Biochemist: How does a binder grip a helical surface where aspartates and arginines sit among alanines, valines and leucines? It has to cover nonpolar carbon without leaving buried charges unpaired. Our target is a DUF2277 domain-containing protein and our binder a nanobody, numbered sequentially rather than by an antibody scheme.

The target: MCRNIKKLRDPERAPTDDEIALAALQFVRKVSGYQKPSRANQAAFDAAVVEISTATRRLFDQLPLPPANPPDSQPA

The starting nanobody: QLQLVESGGGLVQAGGSMRLSCAASGTGIIVRMGWHRQAPGKQRELVAKISLGRTEYDDSVKGRFTISRDNTKNTVYLQMNSLKVEDTAVYYCAATTIENLSYTYWGQGTQVTVSS

Here is the predicted structure of the unmutated complex.
Amino acid sequence: MCRNIKKLRDPERAPTDDEIALAALQFVRKVSGYQKPSRANQAAFDAAVVEISTATRRLFDQLPLPPANPPDSQPA
Amino acid sequence: QLQLVESGGGLVQAGGSMRLSCAASGTGIIVRMGWHRQAPGKQRELVAKISLGRTEYDDSVKGRFTISRDNTKNTVYLQMNSLKVEDTAVYYCAATTIENLSYTYWGQGTQVTVSS
């Protein structure tokens, strides 16, 4: 399992909805302190993941793709 | 673990309107929900899909059908307007959860019949 969260913004392609949803889940786990919420809190936890995913998708829909490296990028 | 139950189907006259609902119960964080349909003698085909607030429609229903989702109820709706005889089919609800991104949950389907 990769321990680092890769940034999703990529000049080659937009992130998939699956990538966004997994990132949102990781975020909600970290800030809530729940790896798996209790049954009583499950609905609120799940709704937060979906809402954050939706907002993140909206962000990427509004951002331009980042610039690619120039075609003549110096080899070092 | 996720169960999908469709409702709202039935008989409607051409030019009429109908609203389908699909309620999800059980466990799972739903990334995508959608509607497919299967007419007699045809393969099941995508009608409308909603994923993280973005919608997609088959060309044959654009401008007539609207998909929407209530995230707090895990319910997806299909508002069908200006119905045509060609819309007659069994309509199936579909969903994908974050816990199993390669698997599609299906409802049992609801019949929509459009009479001329």

Structural biologist: Every structure and binding effect here comes from computation, not experiment.

Biochemist: How should p.Leu52Thr, in CDR2, rank against the starting design?

Structural biologist: Below it, by prediction. The binder's Leu52 lies against target Asp17, Ile20, Ser53 and Arg57, whereas the threonine variant finds no reliable binding position. A shorter, more polar side chain probably covers that patch poorly.

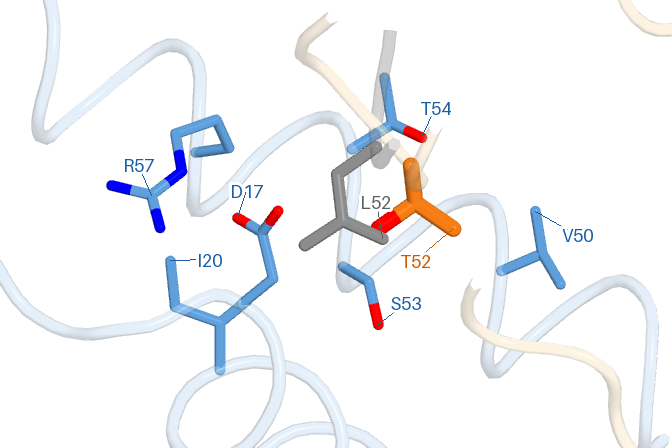
The p.Leu52Thr site, with the old side chain gray, the new one orange and target residues, including Ile20, Ser53 and Arg57, blue. Here and below, any dashes link polar atoms that lie close in one sampled model; the description keeps to bonds found in a majority of the models.

Biochemist: Take p.Ile29Pro in CDR1 with p.Ile98Leu in CDR3. Which binds more strongly, this design or the start?

Structural biologist: The variant is predicted stronger and becomes the running best. Pro29 keeps the contacts with target Asp46 and Val49, and Leu98 those with Ala21, Leu22 and Leu25. The binder's Gly28 backbone gains a hydrogen bond to target Asp46, and framework Asn71 gains one to target Glu51. Proline may stiffen the loop usefully, but either substitution could be responsible.

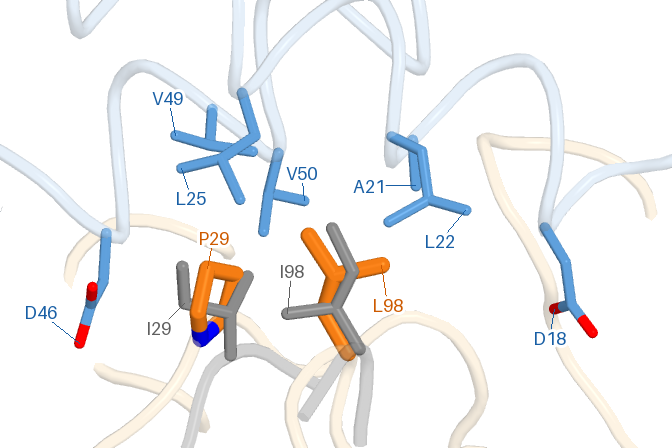
Substitutions p.Ile29Pro and p.Ile98Leu with target Ala21, Leu22, Leu25, Asp46 and Val49.

Biochemist: Is combining p.Thr27Arg, p.Leu52Trp and p.Arg54Thr favourable or unfavourable?

Structural biologist: Unfavourable, as modelled. Trp52 reaches further, to target Ala21 and Val50, but Thr54 gives up the salt bridge to target Asp61, and Arg27 brings positive charge near target Lys36. Those costs may outweigh the wider contact.

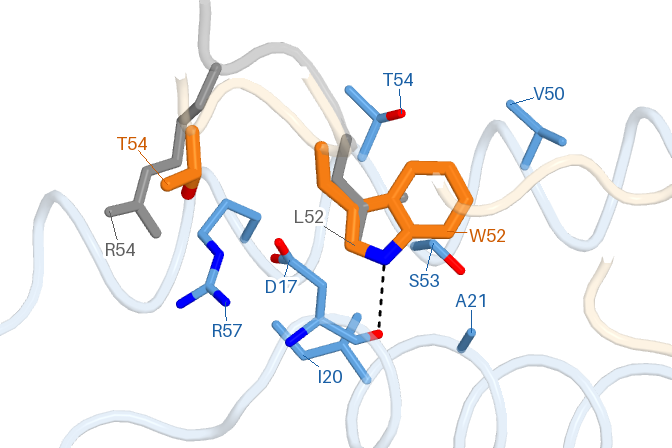
Substitutions p.Leu52Trp and p.Arg54Thr with target Asp17, Ala21, Val50 and Arg57.

Biochemist: Would p.Gly28Tyr with p.Val31Thr, both in CDR1, hurt the binder's grip?

Structural biologist: Yes, predicted binding weakens greatly. Position 28 loses its backbone hydrogen bond to target Asp46, and the ring offers little contact in return. Val31 rests on target Asp17, while Thr31 only grazes target Ala21.

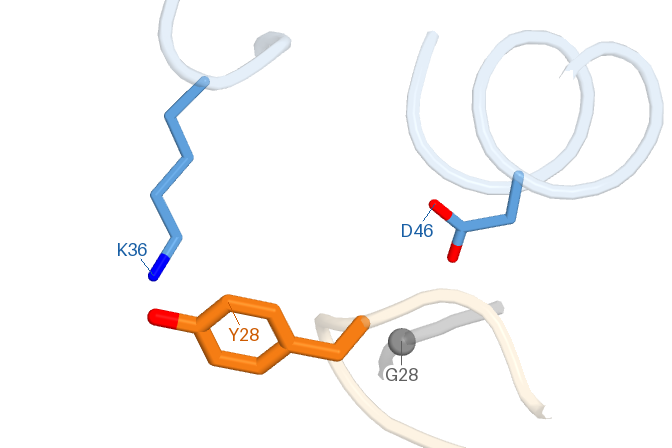
Substitution p.Gly28Tyr with target Lys36 and Asp46.

Biochemist: Would a design with p.Gly28Ser, p.Ile30Val and p.Glu56Ile bind more weakly or more strongly?

Structural biologist: More strongly, the prediction says, so all three carry forward. The bond from position 28 to target Asp46 goes again, but the binder's Thr27 backbone now bonds to target Gln42. Binder Arg32 and His36 also meet the target's tail at Ala76 and Pro75. The new residues themselves hardly touch the target, so the benefit may be indirect.

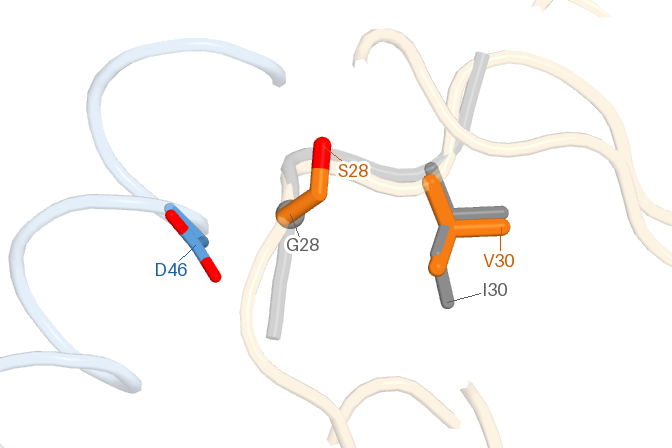
Substitutions p.Gly28Ser and p.Ile30Val with target Asp46, the old binder overlaid on the new pose.

Biochemist: Where do p.Pro29Ile, p.Val31Leu and p.Leu52Ile together rank against the running best?

Structural biologist: Far below it in predicted binding. Positions 29 and 52 keep their partners, and Leu31 settles against target Asp18 and Ala21. However, the bond to target Gln42 and some tail contacts disappear, suggesting that these changes of shape shift the loops.

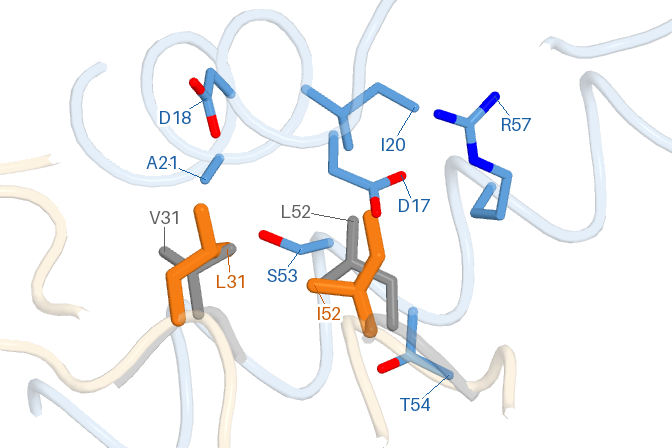
Substitutions p.Leu52Ile and p.Val31Leu with target Asp18, Ile20, Ala21 and Arg57.

Biochemist: Which binds more strongly, p.Leu101Arg in CDR3 or the running best?

Structural biologist: The variant appears stronger in the model and takes over as the running best. Arginine leans on target Asp18 as leucine does, while some hydrogen bonds to the target's tail vanish. Positive charge plausibly suits this acidic neighbourhood, though no salt bridge from Arg101 appears.

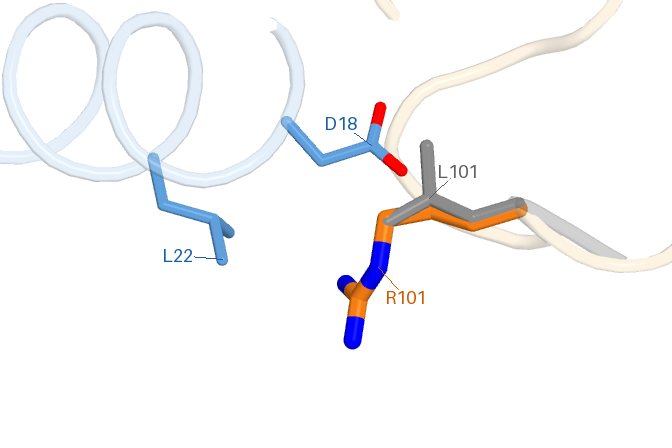
Substitution p.Leu101Arg with target Asp18 and Leu22.

Biochemist: Are the reversions p.Pro29Ile and p.Arg101Leu favourable together?

Structural biologist: Strongly unfavourable, by prediction. Both positions keep their partners, but binder Thr27 trades its backbone bond to target Gln42 for simple contact. That bond is lost in both designs restoring Ile29, which hints that proline holds CDR1 in place. Removing Arg101 may add to the cost.

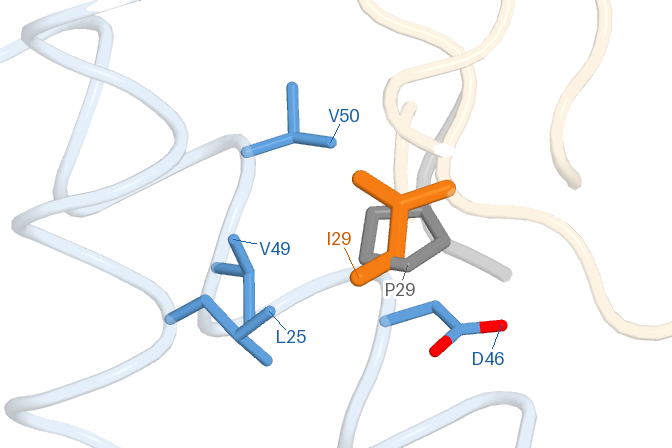
Substitution p.Pro29Ile with target Leu25, Asp46, Val49 and Val50.

Biochemist: Would p.Val31Tyr with p.Arg54Glu loosen the grip?

Structural biologist: Yes, severely in the prediction, and no dependable complex emerges. In the running best, Arg54 forms salt bridges with target Asp17 and Asp61, despite target Arg57 nearby. Glutamate would probably repel those aspartates, and tyrosine may crowd the space beside Asp17.

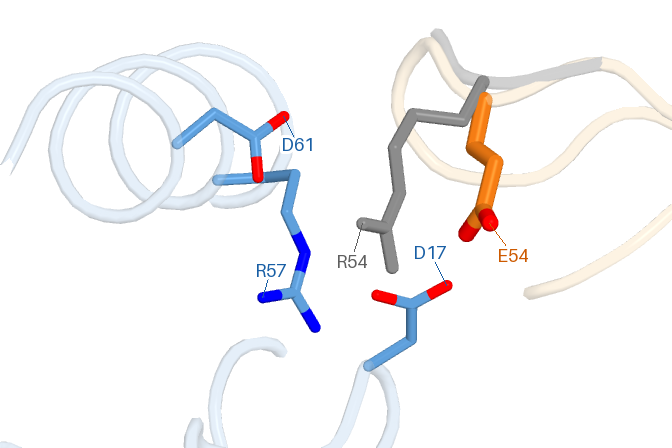
Substitution p.Arg54Glu overlaid on the earlier pose, with target Asp17, Arg57 and Asp61.

Biochemist: Is binding weaker or stronger with p.Leu52Lys and p.Gly53Arg?

Structural biologist: It is expected to be much weaker. The model cannot place this binder with confidence. Both substitutions would bring positive charge toward target Arg57, and leucine's nonpolar fit would presumably be lost.

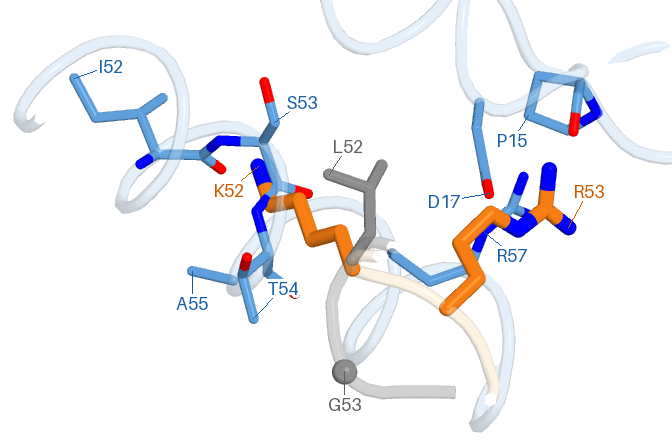
Substitutions p.Leu52Lys and p.Gly53Arg overlaid on the earlier pose, with target Asp17, Thr54 and Arg57.

Biochemist: How should p.Leu52Tyr with p.Leu98Arg be ranked?

Structural biologist: Far below the running best, as computed, with no trustworthy docking. Leu98 covers target Ala21, Leu22 and Leu25, a nonpolar patch that probably suits a charge badly. Tyrosine may also be too bulky at position 52.

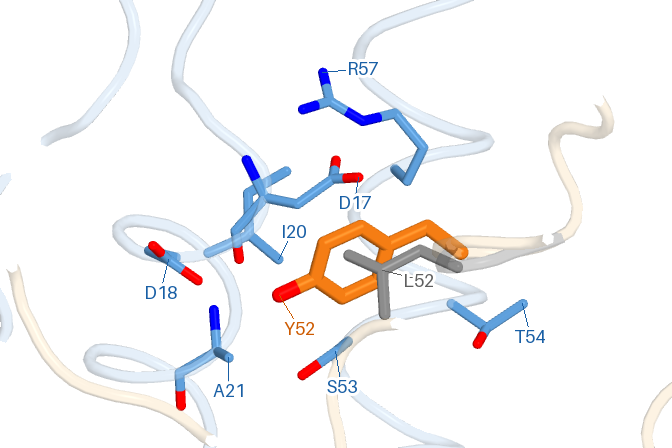
Substitution p.Leu52Tyr overlaid on the earlier pose, with target Asp17, Ile20 and Arg57.

Biochemist: Which holds more tightly, p.Leu52Gln with p.Arg54Asn or the running best?

Structural biologist: The running best, by a large predicted margin. The variant's placement is uncertain, but neutral amides would supply neither leucine's hydrocarbon surface against target Ile20 nor arginine's charge for the target's aspartates.

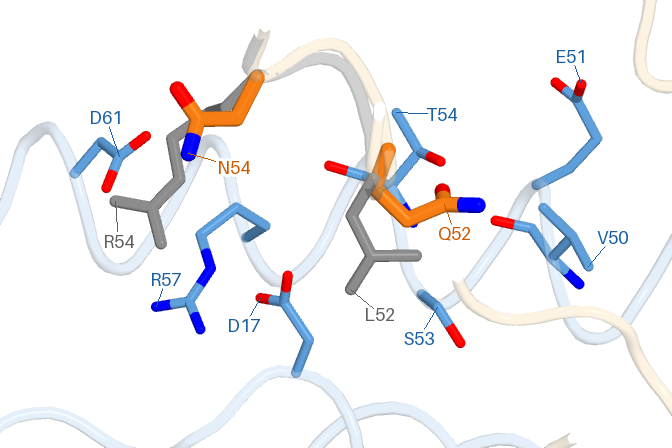
Substitutions p.Leu52Gln and p.Arg54Asn overlaid on the earlier pose, with target Asp17, Arg57 and Asp61.

Biochemist: Is p.Arg32Lys with p.Ser51Arg favourable or unfavourable?

Structural biologist: Very unfavourable in the model. Arg51 replaces serine's hydrogen bond to target Asp17 with salt bridges to Asp17 and Asp18, but Lys32 fails to keep arginine's bridge to Asp18. New ion pairs need not pay for disturbing an existing arrangement.

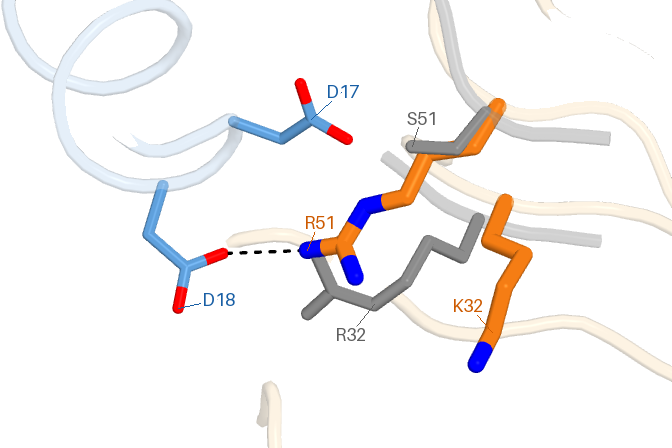
Substitutions p.Arg32Lys and p.Ser51Arg with target Asp17 and Asp18.

Biochemist: Would p.Gly26Arg, p.Ser28Glu and p.Pro29Tyr together hurt binding?

Structural biologist: Yes, a large loss is predicted. Tyr29 reaches target Ala21 and Val50 but leaves Asp46, and binder Asn71 no longer rests against target Glu51. Arg26 contributes little contact, while Glu28 puts a negative charge near target Asp46, probably an unwelcome pairing.

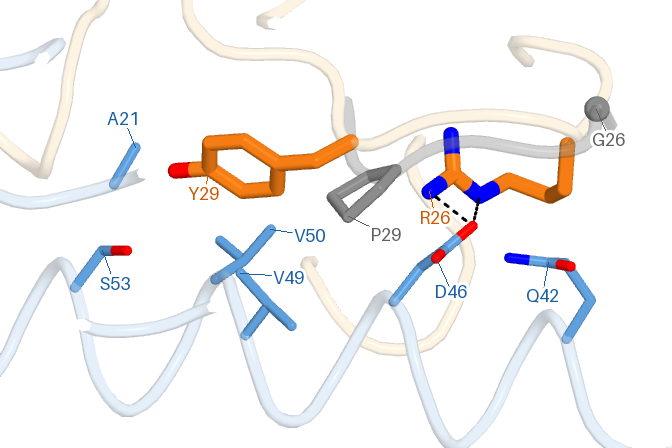
Substitutions p.Pro29Tyr and p.Gly26Arg with target Ala21, Gln42, Asp46 and Val50.

Biochemist: Would p.Ser28Ala, p.Leu52Gln and p.Leu98Tyr make binding weaker or stronger?

Structural biologist: Much weaker, by prediction, without a convincing bound arrangement. Ser28 only skims the target, so replacing the two well-seated leucines is the likelier cause, though their effects cannot be separated.

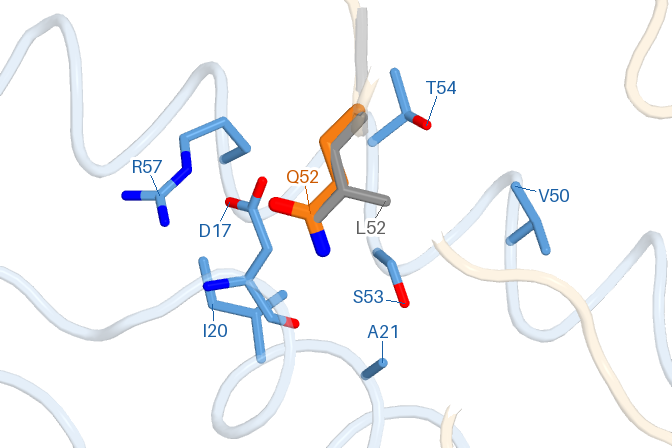
Substitution p.Leu52Gln overlaid on the earlier pose, with target Ile20, Ser53 and Arg57.

Biochemist: Where does p.Gly53Asp alone rank?

Structural biologist: Below the running best, as modelled. Aspartate contacts target Thr54 and forms a salt bridge with Arg58. However, binder Leu52 comes away from target Ile20 and Arg57, and binder Arg54 loses target Asp61. The gain seems to come at its neighbours' expense.

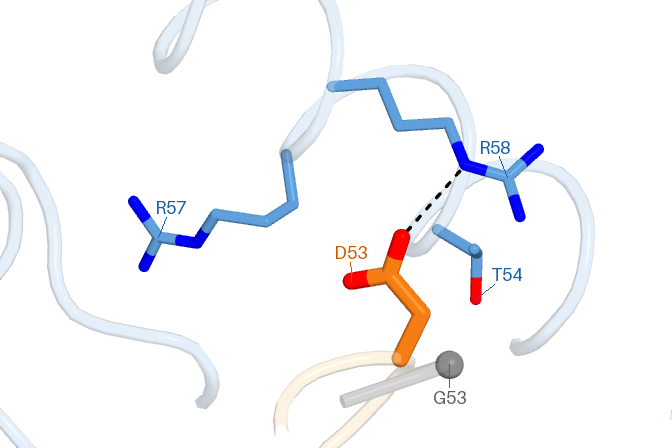
Substitution p.Gly53Asp with target Thr54, Arg57 and Arg58.

Biochemist: Which binds more strongly, p.Val31His or the running best?

Structural biologist: The running best is predicted far stronger. Histidine keeps contact with target Asp17 and adds a hydrogen bond to Asp18, but binder Thr27 loses its bond to target Gln42, and Pro29 leaves target Val49. The larger ring probably displaces CDR1.

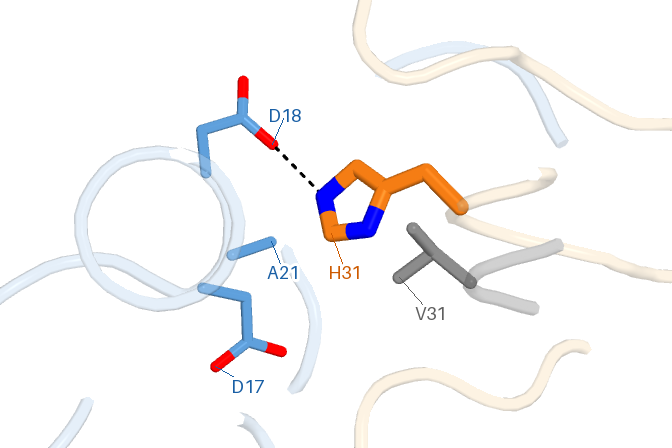
Substitution p.Val31His with target Asp17, Asp18 and Ala21.

Biochemist: Is p.Ser28Asn with p.Arg101Asn favourable for binding?

Structural biologist: Unfavourable, as computed. Position 28 stays at the fringe, while Asn101 loses arginine's contact with target Asp18. That fits a need for reach and positive charge there, although Asn28 could contribute.

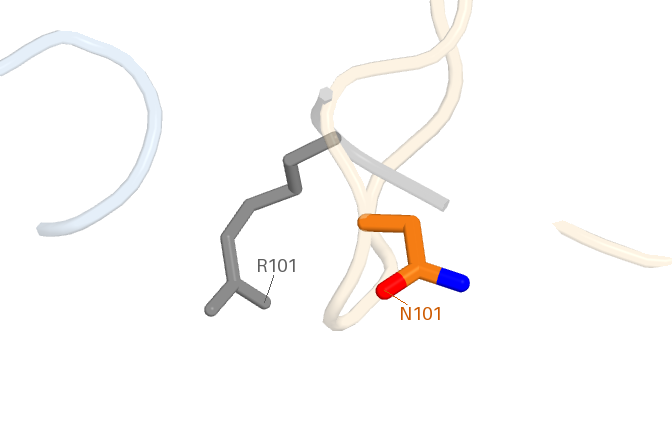
Substitution p.Arg101Asn, the old binder overlaid on the new pose, with no target residue close enough to draw.

Biochemist: Would p.Thr27Ile with p.Ser51Asp hurt the grip?

Structural biologist: Yes, predicted binding falls sharply, and the complex has no reliable geometry. Ser51 hydrogen-bonds to target Asp17, so aspartate there would probably set two negative charges together. Thr27 bonds through its backbone, making isoleucine's effect harder to judge.

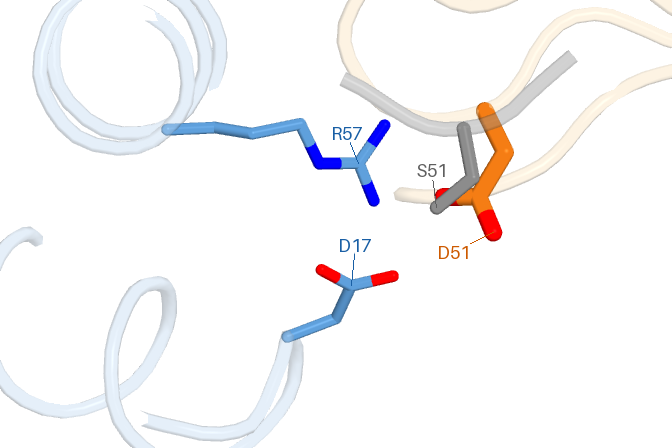
Substitution p.Ser51Asp overlaid on the earlier pose, with target Asp17 and Arg57.

Biochemist: Which design is best overall?

Structural biologist: The one carrying p.Gly28Ser, p.Ile29Pro, p.Ile30Val, p.Glu56Ile, p.Ile98Leu and p.Leu101Arg. It is predicted to bind far better than the start, with a confidently modelled interface.

Its sequence: QLQLVESGGGLVQAGGSMRLSCAASGTSPVVRMGWHRQAPGKQRELVAKISLGRTIYDDSVKGRFTISRDNTKNTVYLQMNSLKVEDTAVYYCAATTLENRSYTYWGQGTQVTVSS

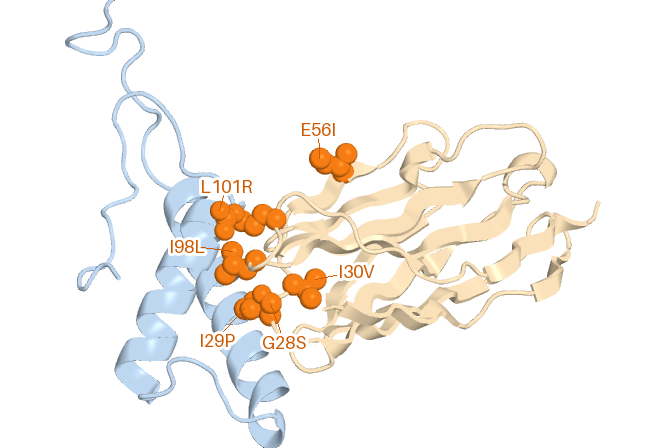
The whole final complex, with the target pale blue, the binder pale orange and side chains that differ from the start as orange spheres.

Biochemist: So what does this target want from a binder?

Structural biologist: The predictions favour medium-sized nonpolar side chains at the main contacts: binder Leu52 against target Ile20 and its neighbours, Leu98 on target Ala21, Leu22 and Leu25, and Pro29 against target Asp46 and Val49. Around the target's acidic Asp17, Asp18 and Asp61, they favour binder arginines at 32, 54 and 101, with a small hydrogen-bonding serine at 51. The binder's Thr27 backbone and Asn71 add hydrogen bonds to target Gln42 and Glu51.

They also favour keeping binder Val31 compact and position 53 a glycine. They argue against polar or aromatic replacements for the two leucines and against acids at 51 or 54, though much of that evidence comes from combined substitutions. Above all, they discourage gaining a new contact by unseating the ones around it.